# Side-chain edits in a minibinder against a Bacillota methyltransferase

Target sequence: MRIGEFSKRNKVSIETVRHYIDLGLIIPYKNGAQYEFNEKCQKEIESILELKALGFTLNEIKSIFLYETLGKLSVNEKIMFYMIYLI

Starting binder: NEEDDEDLEEEDREELRELLEAAEALLEAVENGNVKLSAAELREIVYQMAGEVVRMAWKLGRFTSTFREVLRILNKVKILV

Predicted complex (target, then binder):
């Protein structure tokens, strides 16, 4: 979908969407002079809006998305990791 | 809150429960001053845990109330450091 429809669906300005693209938080497909927004872009904007509403800054959201992308910890590894640092 | 999570696979429900427990324990430790980690190290843990919540939410296709509760606790930890 194009930027006008994407912005309207998510109740954000086109300028806000462009800002998120400039920060690397939303990565649309570029077709010539126009952006094409796919399902991944929809997941990205929804997560940005949820995290902002809970008090995370855009820079923090970039870090969160980096950790989502780089990999996941197993449940057991997470327990050991947190227990080592907290206990 | 468990009804919001019923569409998750068993492994993801278990991971979510453990993330919630870990977030609660981390908050309690920070509030009580019982933390051995630097502020930067704590923020990295917060971002890693939040990244796992985002991953599960993308897999499920929505944020549940439990996902938001974990994130709310993590934001509180981040603010305190």
């Amino acid at each position: 979908m194009r930027i006008g429809e994407f912005s309207k669906r998510n109740k954000v300005s086109i300028e806000t969407v462009r800002h998120y693209i400039d920060l690397g938080l939303i990565i649309p497909y570029k077709n010539g002079a126009q952006y094409e927004f796919n399902e991944k872009c929809q997941k990205e904007i929804e997560s940005i809006l949820e995290l902002k509403a809970l008090g995370f800054t855009l820079n923090e959201i970039k870090s969160i998305f980096l950790y989502e992308t780089l990999g996941k910890l197993s449940v057991n590894e997470k327990i050991m990791f947190y227990m080592i640092y907290l206990i | 809150n468990e009804e919001d999570d019923e569409d998750l696979e068993e492994e993801d429900r278990e991971e979510l429960r453990e993330l919630l427990e870990a977030a609660e324990a981390l908050l309690e430790a920070v509030e009580n001053g019982n933390v051995k980690l630097s502020a930067a190290e704590l923020r990295e843990i917060v971002y890693q845990m939040a990244g796992e919540v985002v991953r599960m939410a993308w897999k499920l296709g929505r944020f549940t109330s439990t996902f938001r509760e974990v994130l709310r606790i993590l934001n509180k930890v981040k603010i305190l450091v």

All structures and effects on binding described here are computational predictions, not measurements.

## Round 1: A29->V/Q48->A/R68->K

These edits are expected to make little difference, so the starting binder remains the parent sequence, the best design so far. V29 in helix 2 reaches target L86, which alanine only grazes. A48 in helix 3 still touches target Y67, and K68 in helix 4 preserves the salt bridge to target E50. The glutamine at 48 seems to contribute little.

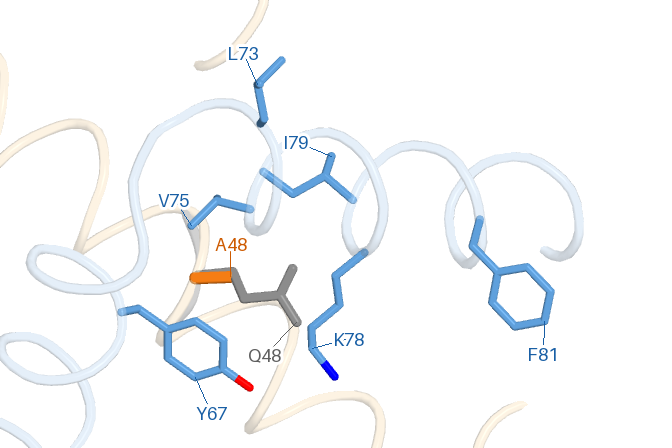
Q48->A near target Y67, V75 and I79, with the old side chain gray, the new one orange and target residues blue. Each close-up shows one of several predicted models, with close polar atoms joined by dashes; a bond that most other predictions lack is treated as absent in the text.

## Round 2: I45->M/Q48->M/F63->Y

This combination is expected to help and becomes the parent sequence. Where glutamine meets only target Y67, M48 also lies against V75, K78, I79 and Y82, a largely nonpolar surface suited to a flexible, hydrophobic side chain. M45 adds target M83 to its Y82 contact. In the loop, Y63 retains the ring's packing on target S47 and E50 and adds a hydrogen bond to S47. Any of these could contribute.

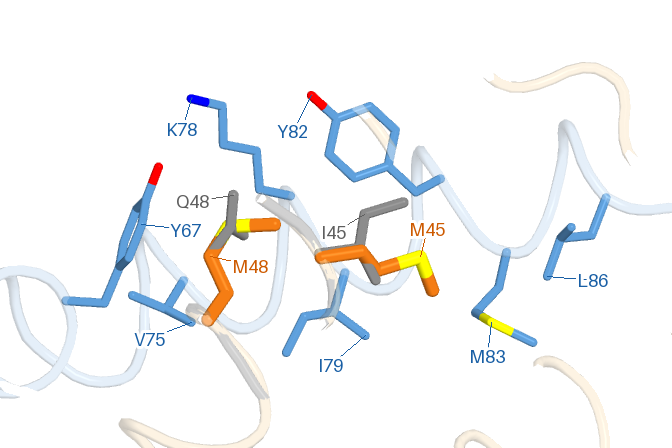
Q48->M and I45->M beside target Y67, I79, Y82 and M83.

## Round 3: N34->K/G51->N/L71->I

The edits are expected to hurt and are discarded. Unlike glycine, N51 hydrogen-bonds to the backbone of target I64, while I71 adds target F56 to leucine's contacts with L51 and L54. However, loop residue 34 loses its faint contact with target L86, and the binder's hold on target K72, M83 and L86 loosens elsewhere. Those losses may outweigh the gains.

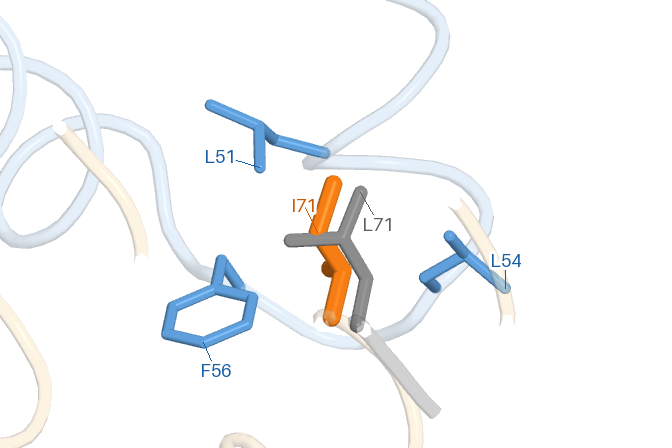
L71->I among target L51, L54 and F56.

## Round 4: E15->H/A22->Q/M45->L

Together these are expected to help, and all enter the parent sequence. In helix 2, H15 trades a salt bridge with target K72 for a hydrogen bond to N76, and Q22 stays against target M83. L45 keeps target Y82 and exchanges M83 for I79, a natural partner for leucine. Binder A29, N34 and K36 also gain contacts with target L86 and I87, so the benefit may be partly indirect.

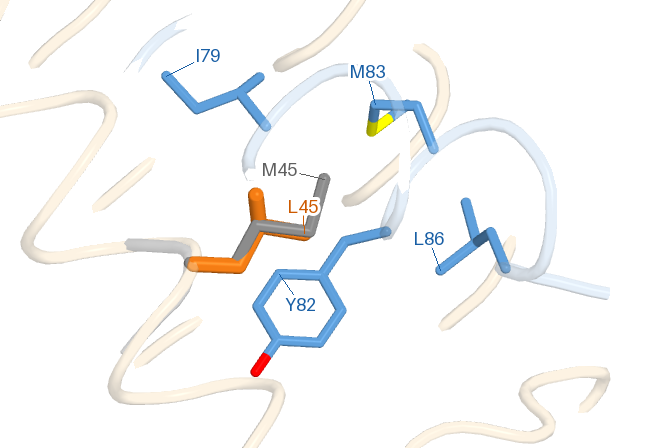
M45->L near target I79, Y82 and M83.

## Round 5: E41->Q/W58->R/N75->S

No appreciable change is expected, and the parent sequence stands. Replacing the tryptophan in helix 3 gives up packing on target F65 and a hydrogen bond to S47, but R58 still lies along target K43 and E44 and forms a possibly compensating salt bridge with E68. Q41 stays on target Y82, and S75 retains the hydrogen bond to the target's L54 backbone.

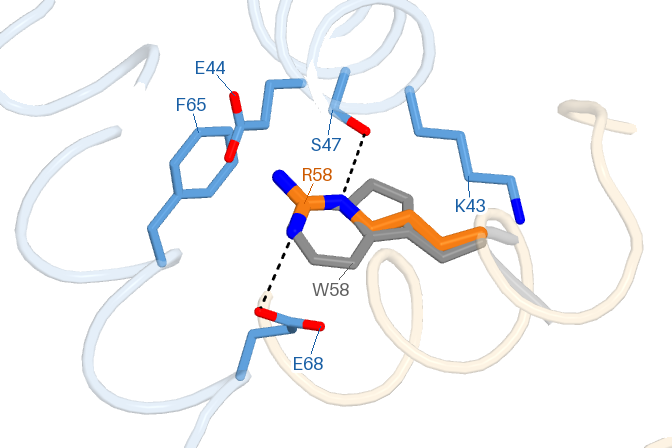
W58->R beside target K43, E44, F65 and E68.

## Round 6: Y47->I/Y63->F/L74->Q

This set is expected to hurt considerably and is dropped. I47 covers the same target residues as tyrosine but cannot hydrogen-bond to E60, and F63 likewise loses the bond to target S47. Q74 gives up a marginal contact with target F56. Removing the tyrosine hydroxyls is a plausible cause.

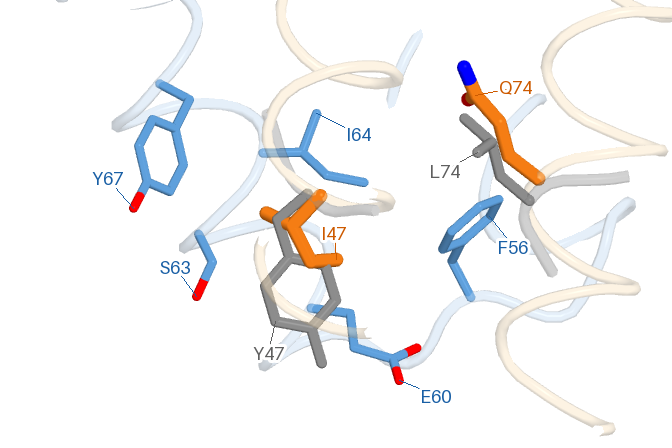
Y47->I and L74->Q near target F56, E60, I64 and Y67.

## Round 7: E18->S/N34->S/R55->E

A large penalty is expected, leaving the parent sequence unchanged. Binder R55 lies near the like-charged target K72, but glutamate ends up against target E68, exchanging one likely repulsion for another. S34 lets go of target I87, and binder E11 loses its salt bridge to K72. Position 18 makes no lasting contact either way.

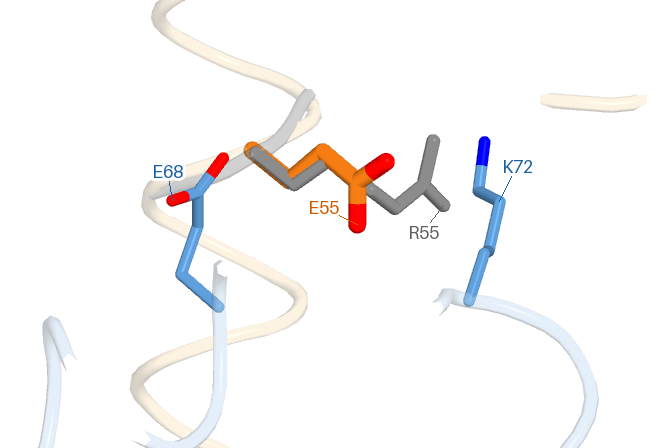
R55->E near target E68 and K72.

## Round 8: L45->F/A50->K/E52->H

These helix 3 edits are expected to hurt badly and are rejected, with no reliable complex predicted. In the parent sequence, L45 rests on target I79 and Y82, A50 on I64 and E52 on V75. A bulkier ring at 45 or a long, charged side chain at 50 might not fit these nonpolar sites.

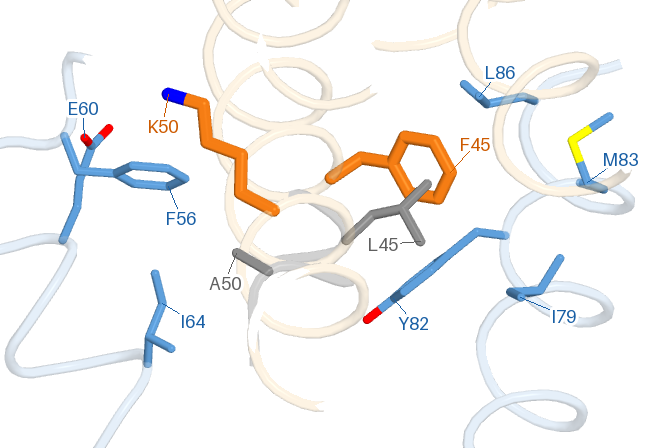
L45->F and A50->K with target I64, I79 and Y82.

## Round 9: E11->A/E44->F/R68->Y

The variant is expected to hurt binding greatly and is set aside. Binder E44 hydrogen-bonds to target Y67 and Y82 and pairs with target K78, whereas phenylalanine only packs on Y67. A11 loses the salt bridge to target K72, and Y68 replaces the one to target E50 with a hydrogen bond. Lost charge pairing probably matters.

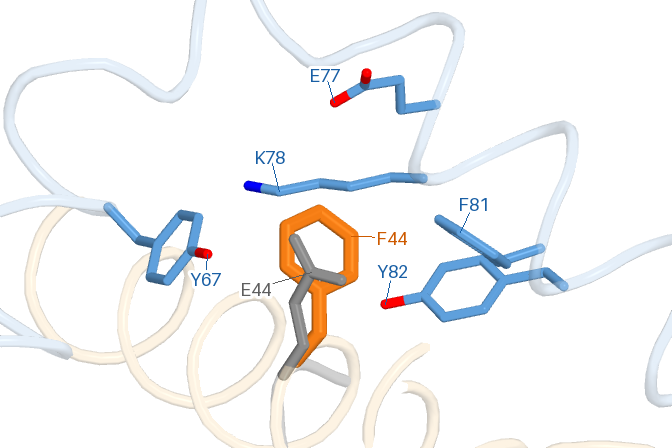
E44->F beside target Y67, K78 and Y82.

## Round 10: E41->Y/W58->D/L71->F

The edits are expected to hurt severely, yield no dependable binding arrangement and are not kept. Aspartate at 58 would put a short, negative side chain near target E44 and E68, where tryptophan and arginine both offer a long packing surface. The new rings could also crowd target Y82 at position 41, and target L51 and L54 at position 71.

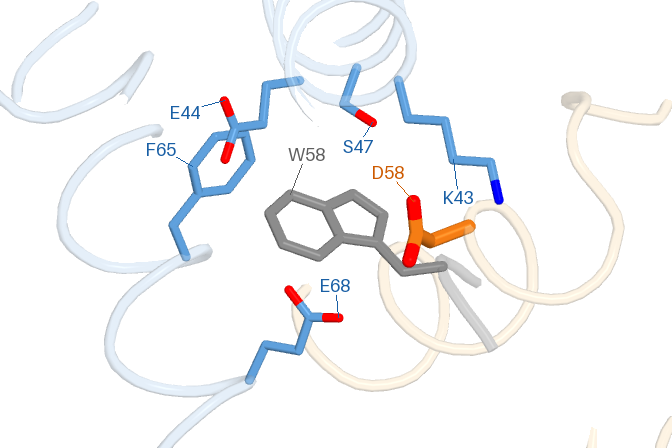
W58->D near target K43, E44, F65 and E68.

## Round 11: M48->Q/V54->A/L74->Y

This combination is expected to hurt a great deal and is abandoned, as the binder cannot be placed with confidence. Q48 restores the side chain that earlier reached only target Y67, and A54 shrinks a contact with target F65 and E68. Y74 adds bulk near target F56. Thinner packing along helix 3 may be responsible.

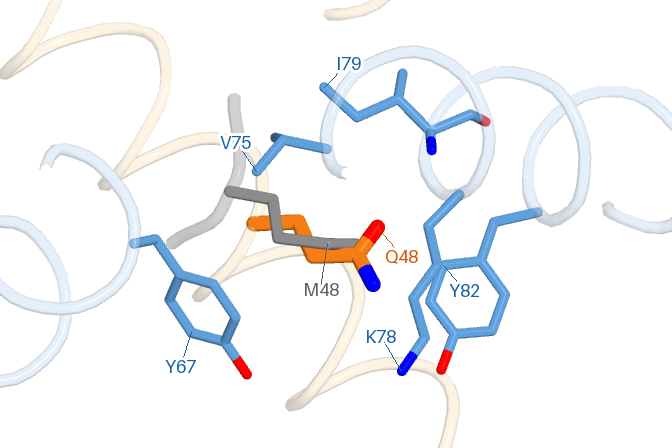
M48->Q laid onto the parent sequence's pose, near target Y67, V75, I79 and Y82.

## Round 12: E41->D/E44->L/M49->I

Much weaker binding is expected, so the parent sequence stays. Like phenylalanine, L44 keeps only the packing on target Y67, again suggesting that the carboxylate matters. The shorter D41 no longer reaches target Y82, while I49 preserves the contact with target I79. The binder's loop also releases target I87.

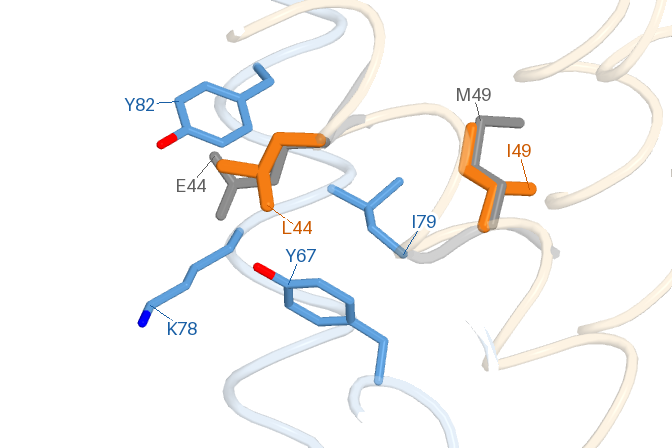
E44->L and M49->I beside target Y67, K78, I79 and Y82.

## Round 13: L37->K/E44->P/K78->R

These edits are expected to hurt heavily and go no further. P44 loses glutamate's polar interactions and may distort helix 3, and K37 in the loop loses leucine's packing on target Y82. Binder R78 looks less suspect, since it keeps the salt bridge to target E60 and the hydrogen bond to the G55 backbone.

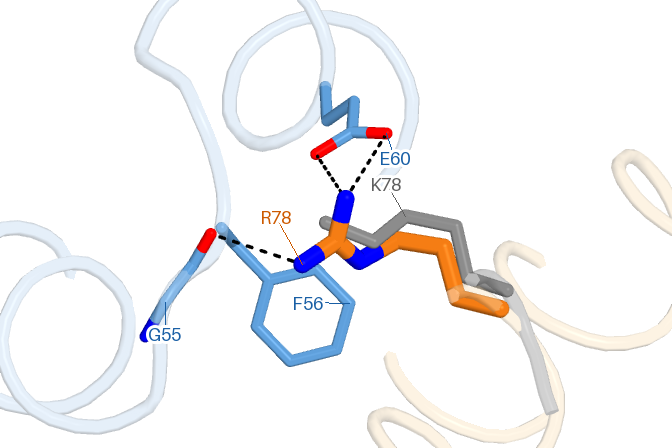
K78->R beside target G55, F56 and E60.

## Round 14: K36->N/Y47->F/E52->D

The set is expected to hurt and is not adopted. N36 loses the loop's hydrogen bonds to the backbone of target L86 and I87. F47 packs as tyrosine does but lacks the hydroxyl for target E60. D52 leaves target V75 for a salt bridge with target K78, while binder E44 loses its own, so that charge pair seems merely relocated.

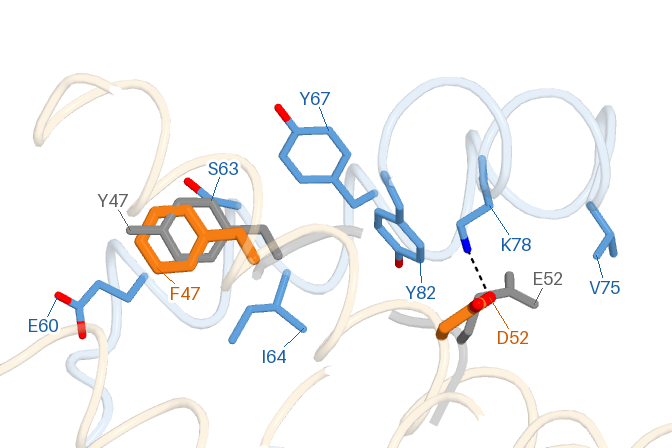
Y47->F and E52->D near target E60, Y67, V75 and K78.

## Round 15: M49->W/R55->E/R68->Y

Here the edits are expected to hurt markedly, and the parent sequence is retained. W49, though larger than methionine, loses contact with target I79. E55 again sits against the acidic target E68, and Y68 again forfeits the salt bridge to target E50. Helix 2 also loses interactions with target K72, N76 and M83, suggesting a wider disturbance.

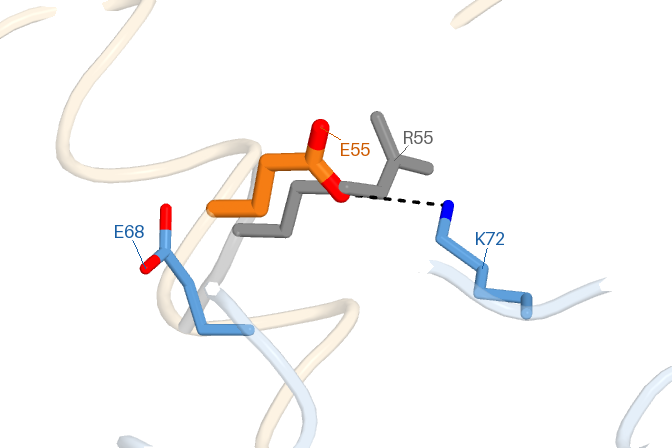
R55->E beside target E68 and K72.

## Round 16: Q22->F/L37->V/R55->K

This variant is expected to hurt substantially and is discarded. The local contacts do not explain why: F22 adds target I79 to M83, V37 keeps target Y82 and L86, and K55 moves from target K72 to hydrogen-bond with the backbone of E68 and L70. Contacts lost elsewhere, with target N76, L86 and I87, may be the cost.

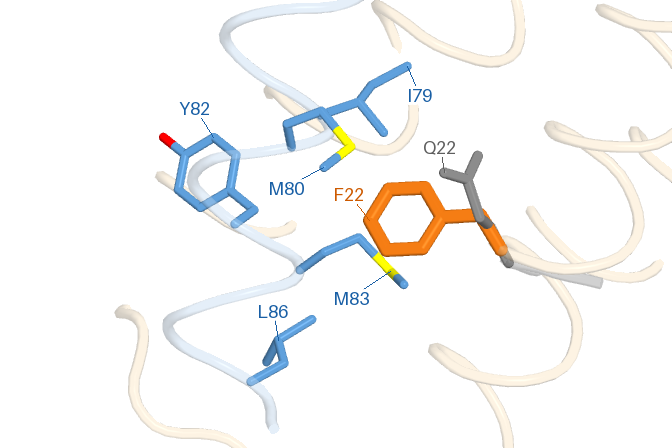
Q22->F near target I79 and M83.

## Round 17: E18->Y/L37->F/M48->W

The larger side chains are expected to hurt sharply and are not carried forward. W48 retains target Y67 and K78 but loses V75, I79 and Y82, perhaps because a rigid ring cannot follow the surface as methionine does. F37 loses target Y82 and L86, and Y18, like the glutamate, finds no steady partner.

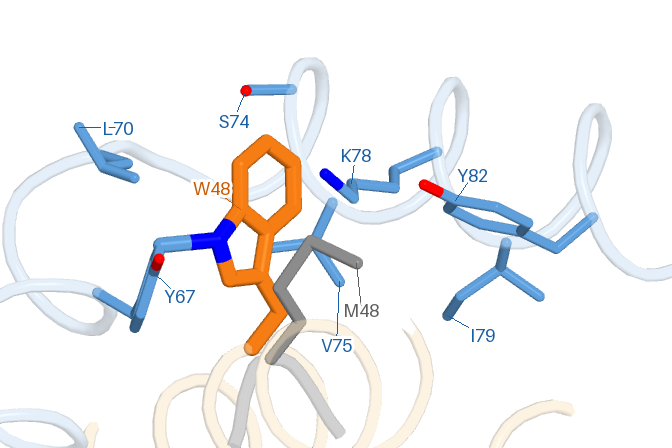
M48->W among target Y67, V75, K78, I79 and Y82.

## Round 18: E11->Y/N34->H/A50->P

A steep drop in binding is expected, and the edits are rejected. Y11 cannot form the salt bridge to target K72, and H34 only brushes target I87, against which asparagine packs. P50 still meets target I64, but proline lacks the backbone NH that a helix needs and may strain helix 3.

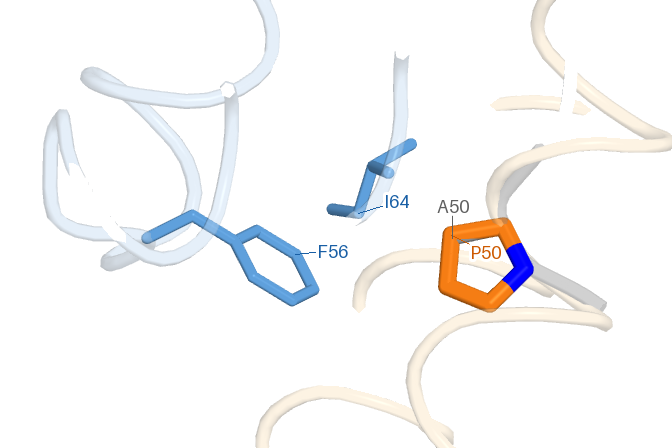
A50->P near target F56 and I64.

## Round 19: K36->F/E44->W/R68->K

These edits are expected to hurt strongly, so the parent sequence is kept. W44 hydrogen-bonds to target Y67 but loses Y82 and the salt bridge to target K78. F36 packs on target Y85 and I87 without the former hydrogen bonds to the target backbone. K68 still pairs with target E50, as in round 1, making the other edits the likelier causes.

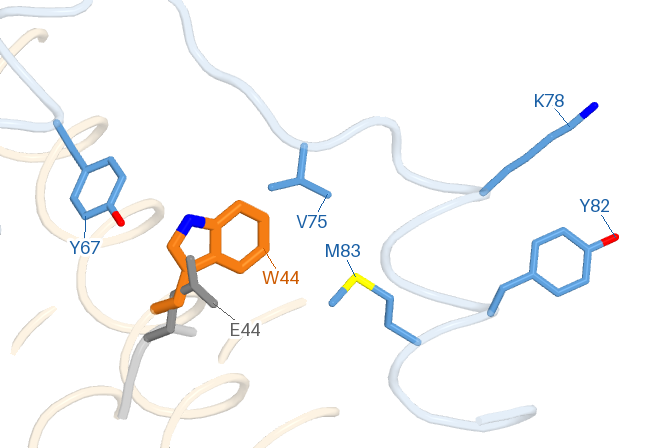
E44->W beside target Y67, K78 and Y82.

## The final design

The best design comes from round 4 and carries E15->H/A22->Q/M45->L on top of round 2, for a net change of E15->H/A22->Q/I45->L/Q48->M/F63->Y. It is predicted, with a confidently modelled interface, to bind far better than the starting binder.

Final binder: NEEDDEDLEEEDREHLRELLEQAEALLEAVENGNVKLSAAELRELVYMMAGEVVRMAWKLGRYTSTFREVLRILNKVKILV

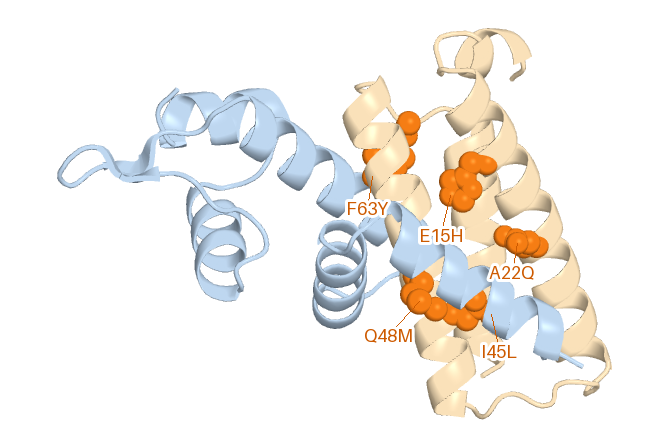
The final complex, with the target pale blue, the binder pale orange and side chains that differ from the start as orange spheres.

## What the target wants from a binder

Because every round combines edits, preferences at single positions are inferences. The predictions favor an interface centered on helix 3, with moderately sized hydrophobic side chains, M48, L45 and M49, covering the target surface around Y67, V75, I79 and Y82. Binder A50 and V54 extend this packing to target I64 and F65, and L71 meets target L51 and L54. Position 58 appears to suit a long side chain, either tryptophan or arginine.

Around this core, the predictions favor matched polar partners. Binder E44 joins target Y67, Y82 and K78, and every variant replacing it fares far worse. Tyrosines at 47 and 63 supply hydroxyls to target E60 and S47. Positive residues at 68 and 78 pair with target E50 and E60, while binder E11 and H15 engage target K72 and N76. Binder A29, N34, K36 and L37 hold the target's end at L86 and I87, a grip that often loosens in poorer variants.

The predictions disfavor large aromatic rings at 37, 45, 48 and 49, acidic residues at 55 and 58 near target E68, and proline in helix 3. They also caution against trading a salt bridge or hydrogen bond for packing alone.